# An antibody Fv against a UPF0033 domain

The binder covered a surface of helix, strands and connecting loops on its target, a UPF0033 domain-containing protein from Alphaproteobacteria. All structures and binding effects described here were computed rather than measured, and may be mistaken.

Target sequence: MRDDVEDDADSWRADRTLDARGLACPLPVLKARKWLVTMSAGETLLVEATDPMAAIDIPHLCQQDCHRLVRQERSADPGRPLLRFLIERGATAQPV

Starting Fv: VH: QVQLVQSGAEVKKPGASVKLSCKASGYTFSDYYINWVRQAPGQGLEWIGRIRASKGIISYAQKFQGRATLTADESTSTAYMELSSLRSEDTAVYFCARAGGPSNSQAFGYWGQGTLVTVSS VL: DIQMTQSPSSLSASVGDRVTITCRASQSVDDQLNWYQQKPGKAPKLLIYAASNLESGVPSRFSGSGSGTDFTLTISSLQPEDFATYYCQQGWSRFITFGQGTKVEIK

Backbone model:
């Protein structure tokens, strides 16, 4: 039997992780923007959030600030909704 | 089991260079930064820089910019730190370190045993 | 660079004492503050990451708190093996910095 290491954990591996669970709009996107500014181009950030507005705000941030949204997922568990976003820091961050 | 094994102690004259190695095992080497941290005798911890082998992302502390050179060899899972124009104040134990994982963002959960570099005239 | 200042620089305490060490950053580091223990001749050992998360295998008598610029490491009941030097470290910037250290000595 193969171990479980190759599953979701490997596909969501990132250089940095922002735990924004329990934070209400607009805090997840504001924190994500702030964290991405501290990062080098090509680094990845995992953002974990529970506010459904993050599913609108985070993709908008990536487009607006020229980052790549590599992966996005909403948990299938209705009792514990979790949003995950894997973001690759763009080569040139524009002041907005 | 993650392990970082460093090269042996070095004795150098002022003005020379030293190149230290850190061999990693127990994980996919290219997935993580290797950080370099030094500690002079009786002193605190001082971060030198870090390297991400797969992407060629390198950062240096301002103090070491121009003197430290970080490289990595993916085929041997080995990171290297070269420090040039050595002075007596470069006498220190040099550590390599790796982050603990995604939830440990830029926290160093794994450390090598350290390499003593002595610079004396 | 973000300067990290620990207080006190050293302290003497007895087994069973509650020990508190503080760390102040020159600018906000969000919750990206880590704590390490180091014994003479050894590499540092991670205790607390992201201000308050206990590293696996670290005794529950260790705890961390704070955010922004002011952070605290607490040892609720000091044990003989806890006499060591403690360092804070910010992982907010891509340019990592450590505090100067706090030496905890036996009284």
């Amino acid at each position: 039997m193969r171990d479980d290491v190759e599953d979701d954990a490997d596909s969501w591996r990132a250089d940095r992780t922002l735990d924004a669970r329990g934070l209400a709009c607009p805090l997840p996107v504001l924190k994500a923007r702030k964290w991405l500014v501290t990062m080098s181009a090509g680094e990845t950030l995992l953002v974990e959030a529970t506010d459904p507005m993050a599913a609108i705000d985070i993709p908008h941030l990536c487009q607006q600030d020229c980052h790549r949204l590599v992966r996005q997922e909403r948990s299938a568990d209705p009792g514990r909704p979790l949003l995950r976003f894997l973001i690759e820091r763009g080569a040139t961050a524009q002041p907005v | 089991q993650v392990q970082l094994v460093q090269s042996g102690a070095e004795v150098k004259k002022p003005g020379a260079s030293v190149k230290l190695s850190c061999k990693a095992s127990g994980y996919t080497f290219s997935d993580y930064y290797i950080n370099w941290v030094r500690q002079a005798p009786g002193q605190g911890l001082e971060w030198i820089g870090r390297i991400r082998a797969s992407k060629g992302i390198i950062s240096y502390a301002q103090k070491f910019q121009g003197r430290a050179t970080l490289t990595a060899d993916e085929s041997t899972s080995t990171a290297y730190m070269e420090l040039s124009s050595l002075r007596s104040e470069d006498t220190a134990v040099y550590f390599c370190a790796r982050a603990g994982g995604p939830s440990n963002s830029q926290a160093f959960g794994y450390w090598g045993q350290g390499t003593l570099v002595t610079v004396s005239s | 660079d973000i300067q990290m200042t620990q207080s006190p620089s050293s302290l003497s305490a007895s087994v069973g004492d509650r020990v508190t060490i503080t760390c102040r950053a020159s600018q906000s580091v969000d919750d990206q503050l880590n704590w390490y223990q180091q014994k003479p001749g050894k590499a540092p050992k991670l205790l607390i990451y992201a201000a308050s998360n206990l590293e696996s295998g670290v005794p529950s008598r260790f705890s961390g708190s704070g955010s922004g610029t002011d952070f605290t490491l607490t040892i609720s009941s000091l044990q003989p093996e806890d006499f060591a030097t403690y360092y804070c470290q910010q992982g907010w910037s891509r340019f990592i910095t450590f505090g100067q250290g706090t030496k905890v000595e036996i009284k």

Binder residues are marked HC (heavy chain) or LC (light chain), and numbering is sequential along each chain. Each mutant was built on and compared with the baseline, the best design up to that point.

## CDR-H2 and CDR-H3

HC R52Y/I57V changed two CDR-H2 residues: the arginine had formed a salt bridge with target D15, while the isoleucine had only grazed target S40 to E43. The mutant underperformed badly in silico. No reliable binding mode emerged, so contacts could not explain the loss, nor could either change be singled out.

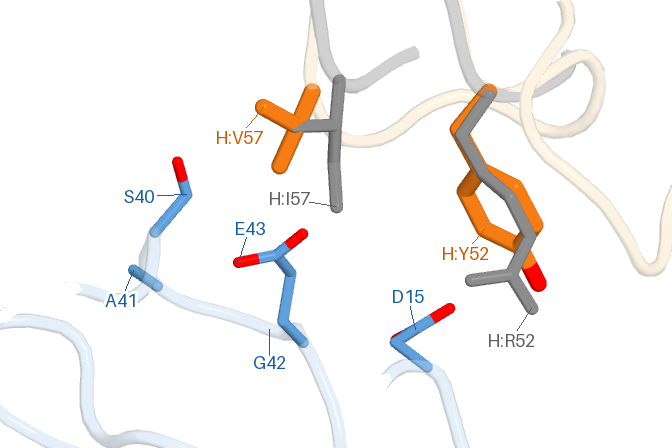
HC R52Y/I57V overlaid on the earlier pose near target D15 and S40 to E43, with old side chains in gray, new ones in orange and target residues in blue. Dashes in these pictures mark polar contacts in a single prediction; the discussion ignores those that don't recur across predictions.

HC R52K altered only the partner of target D15. In silico, it matched the baseline. Lysine kept the salt bridge and packed against the aspartate, suggesting that either cation suited this site.

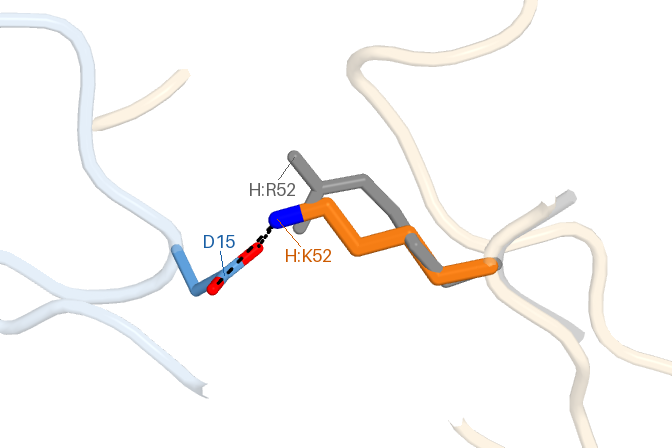
HC R52K beside target D15.

In CDR-H3, HC P102T replaced a proline that rested against target R13. Computed performance stayed about level. The binder shifted, and threonine found no lasting partner, so the proline's contact was probably dispensable.

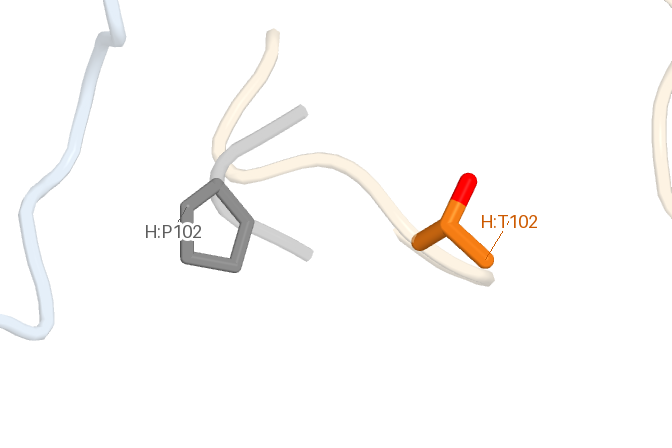
HC P102T with the old binder overlaid on the new pose and no target residue near enough to draw.

HC P102G removed the same proline's side chain altogether. This mutant also tied with the baseline in silico. In a shifted pose, the glycine backbone hydrogen-bonded to target T17, with no net benefit. The starting design remained the baseline.

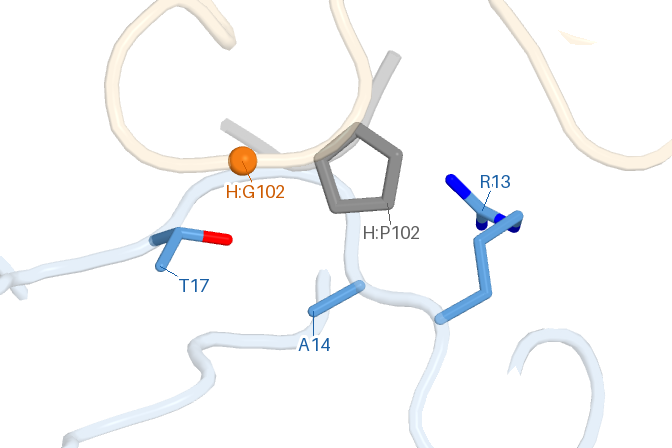
HC P102G with target R13, A14 and T17.

## CDR-L1 and the target helix

LC D30Y replaced a CDR-L1 aspartate that formed a salt bridge with target K31 and a hydrogen bond with target W35. It underperformed in silico. Tyrosine packed against target K34 and W35 but made neither polar contact, so lost charge and added bulk were both plausible causes.

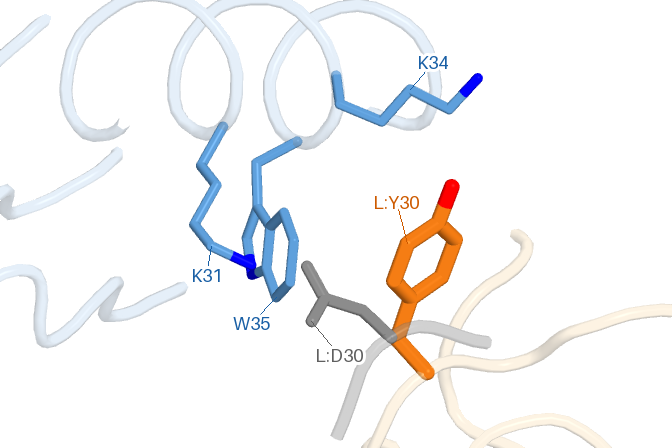
LC D30Y with target K31, K34 and W35.

LC D30S put a small, neutral residue in place of that aspartate. The prediction was essentially unchanged. Serine held no consistent contact, but the binder moved and gained hydrogen bonds from HC R50 to target S40 and from HC N104 to the target T17 backbone. The acid thus appeared replaceable, perhaps because other contacts compensated.

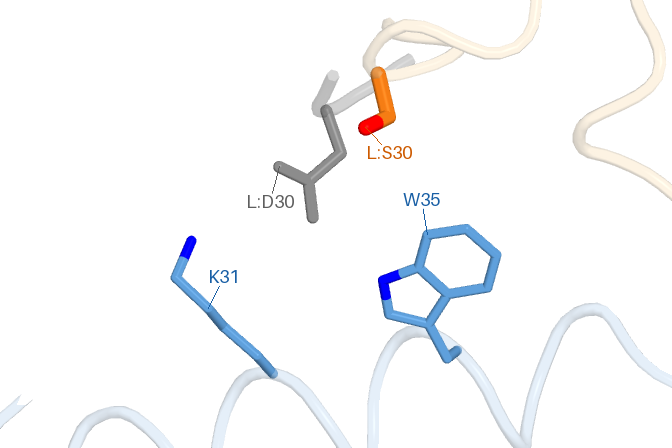
LC D30S with target K31 and W35.

With LC D30W, the aspartate facing target K31 and W35 became a tryptophan. The mutant underperformed the baseline in silico. Its ring lay against target K31 and K34, while HC R50 came close to the similarly charged target R16. Since serine was tolerated and both aromatics were not, bulk seemed a likelier problem than lost charge.

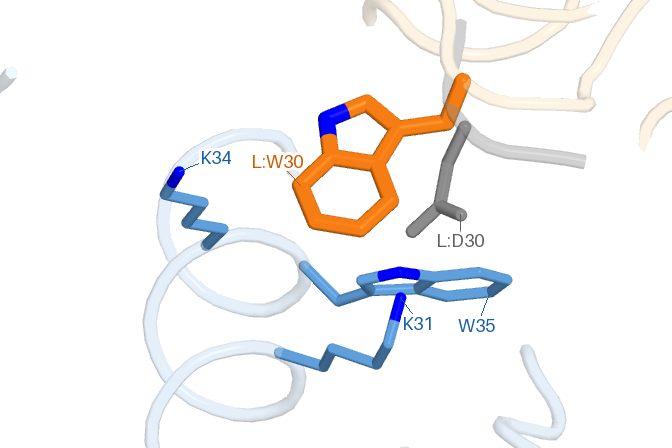
LC D30W with target K31, K34 and W35.

## CDR-H3 and the target backbone

HC S103G trimmed a serine that had only brushed target T17. It outperformed the starting design in silico and became the baseline. Glycine formed backbone-to-backbone hydrogen bonds with target A14 and T17, and HC N104 gained one with target D15. Its small size and conformational freedom probably let the two main chains approach and pair.

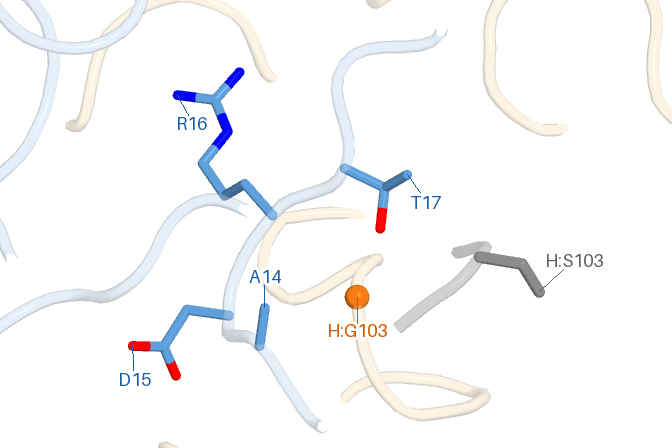
HC S103G with target A14 to T17, the old binder overlaid on the new pose.

HC G103E placed a glutamate at this point of pairing with target A14 and T17. In silico, the mutant underperformed by a wide margin. Glutamate made no stable contact, and the backbone bonds from HC N104 and S105 to target D15 also disappeared. A long side chain probably obstructed the pairing, and its charge may have been unwelcome near that aspartate.

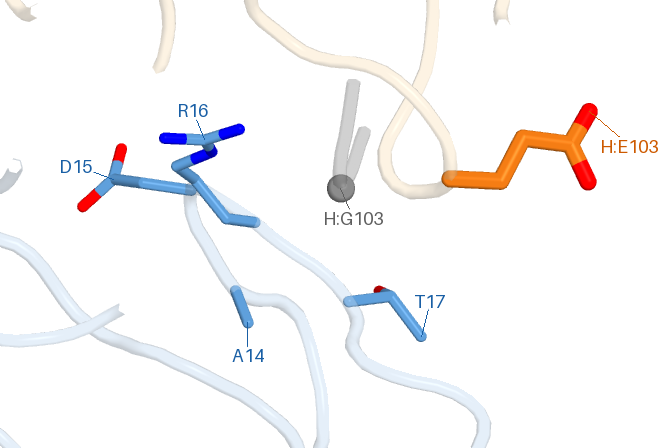
HC G103E with target A14 to T17.

## CDR-H1 and the light-chain loops

HC Y33F removed the hydroxyl from a CDR-H1 tyrosine that both hydrogen-bonded to and packed against target E43. The change was carried forward, having outperformed the baseline in silico. Phenylalanine lay against target D15 and E43 in a shifted pose, and HC R50 gained a hydrogen bond to target S40, although HC G103 lost its bonds to target A14 and T17. The ring apparently mattered more than the hydroxyl, but these mixed contacts did not fully explain the gain.

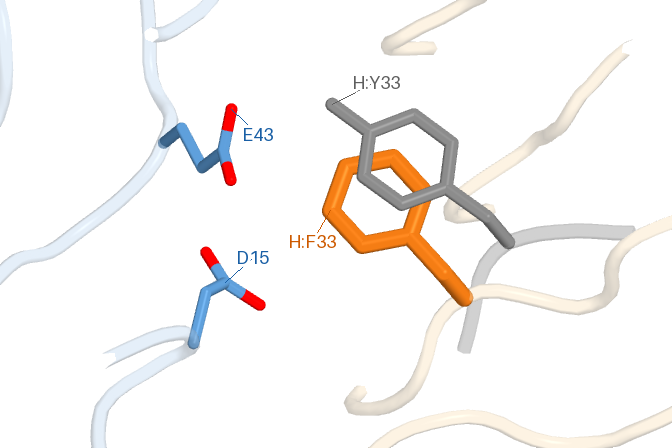
HC Y33F with target D15 and E43.

LC D31N/W92L combined two changes. The CDR-L1 aspartate had scarcely reached target W35, whereas the CDR-L3 tryptophan had packed against target K34, W35 and T38 and bonded through its backbone to target R16 and T38. Together they outperformed the baseline in silico, and both were kept. Asparagine remained peripheral, and leucine preserved the backbone bonds while packing only against target W35. As the pose shifted, HC G103 recovered its pairing and HC I57 settled against target E43. The smaller leucine may have allowed better seating, but neither change was tested alone.

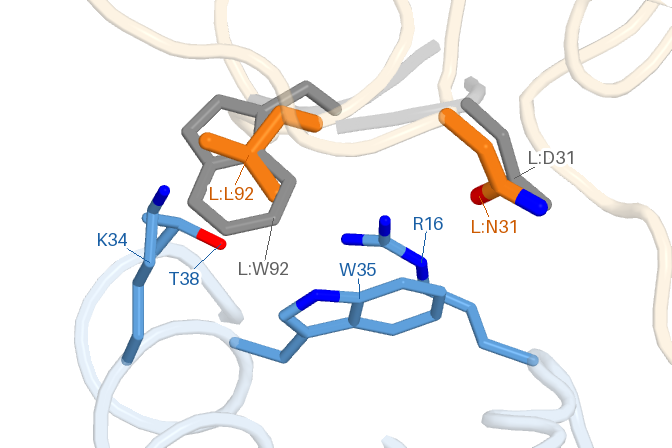
LC D31N/W92L with target R16, K34, W35 and T38.

## Heavy-chain loops around target R13 and D15

HC S105P replaced a CDR-H3 serine that packed against target D15 and bonded to its backbone, including through its own main chain. The result underperformed in silico. Proline packed against target R16 instead, and HC G103 lost its bonds to target A14 and T17. Having a rigid ring and neither an amide hydrogen nor a hydroxyl, proline was probably unable to sustain this network.

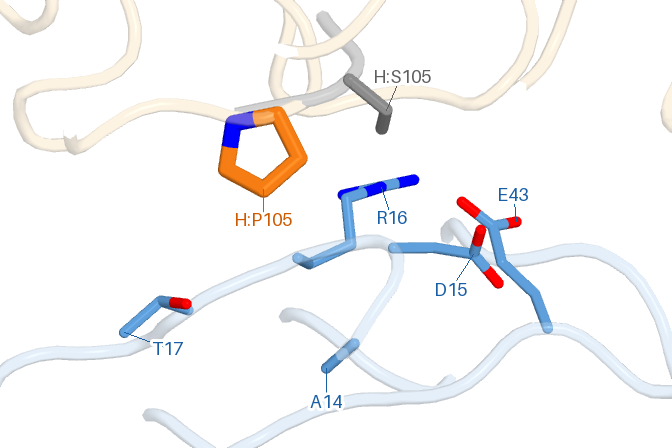
HC S105P with target A14 to T17 and E43.

HC R52N neutralized the residue bridging to target D15. The mutant was on a par with the baseline in silico. Asparagine had no regular partner, but HC K55 left target E88 and formed a salt bridge with target D15. This neighboring cation may have covered the loss.

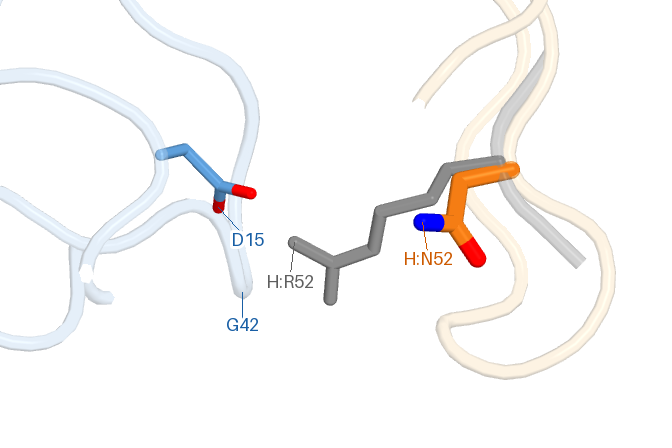
HC R52N with target D15 and G42.

In CDR-H1, HC D31W enlarged a residue whose backbone bonded to target R13. It neither outperformed nor underperformed in silico. Tryptophan kept that bond and packed against target D8, A9 and R13, but the pose moved, and the HC G103 pairing and the HC I57 contact with target E43 were lost. These gains and losses may have canceled.

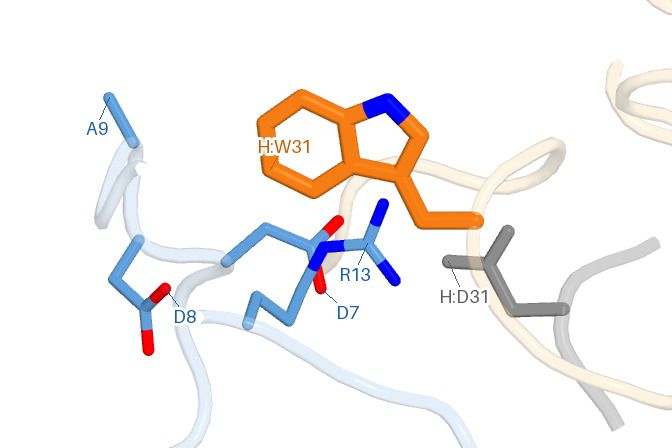
HC D31W with target D7, D8, A9 and R13.

HC R52K/LC S93T changed the arginine paired with target D15 and a CDR-L3 serine in glancing contact with target T38. No clear difference emerged in silico, and the baseline stood. Lysine again held the salt bridge, and threonine packed against target T38, while HC I57 lost its contact with target E43. Both conservative changes appeared to be tolerated.

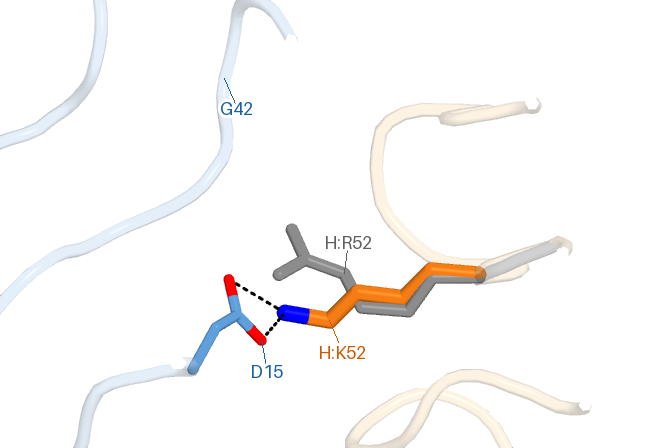
HC R52K with target D15 and G42.

## The complex and the target's preferences

The best design carried HC Y33F/S103G and LC D31N/W92L. It far outperformed the starting Fv in silico, and its interface was predicted with confidence.

Final Fv: VH: QVQLVQSGAEVKKPGASVKLSCKASGYTFSDYFINWVRQAPGQGLEWIGRIRASKGIISYAQKFQGRATLTADESTSTAYMELSSLRSEDTAVYFCARAGGPGNSQAFGYWGQGTLVTVSS VL: DIQMTQSPSSLSASVGDRVTITCRASQSVDNQLNWYQQKPGKAPKLLIYAASNLESGVPSRFSGSGSGTDFTLTISSLQPEDFATYYCQQGLSRFITFGQGTKVEIK

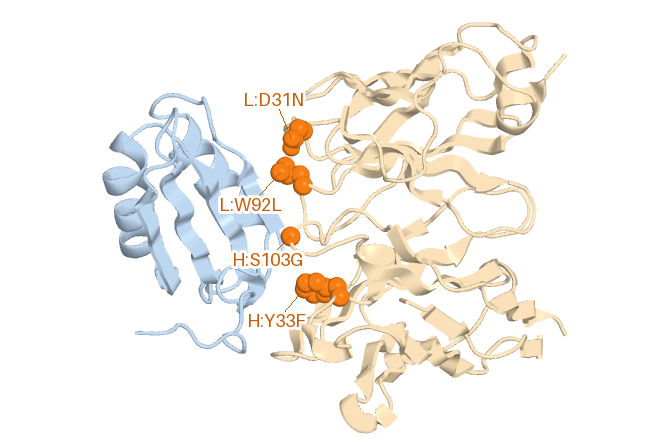
The whole final complex, with the target in pale blue, the binder in pale orange and side chains that differ from the start as orange spheres.

The predictions favored main-chain pairing between HC 103 to 105 and target A14, D15 and T17, with glycine at HC 103 and serine at HC 105. They also favored a cation near target D15, supplied by arginine or lysine at HC 52 or by HC K55. Target E43 was met by a salt bridge from HC R50 and packing from HC I57 and HC 33, where phenylalanine was preferred to tyrosine.

At the helix, the models favored a small polar residue, aspartate or serine, at LC 30. Leucine at LC 92, tested only alongside LC N31, sufficed to pack against target W35 while its backbone bonded to target R16 and T38. Changes at HC 31 and 102 brought no predicted gain. The predictions argued against large aromatics at LC 30, glutamate at HC 103, proline at HC 105 and the combination HC R52Y/I57V.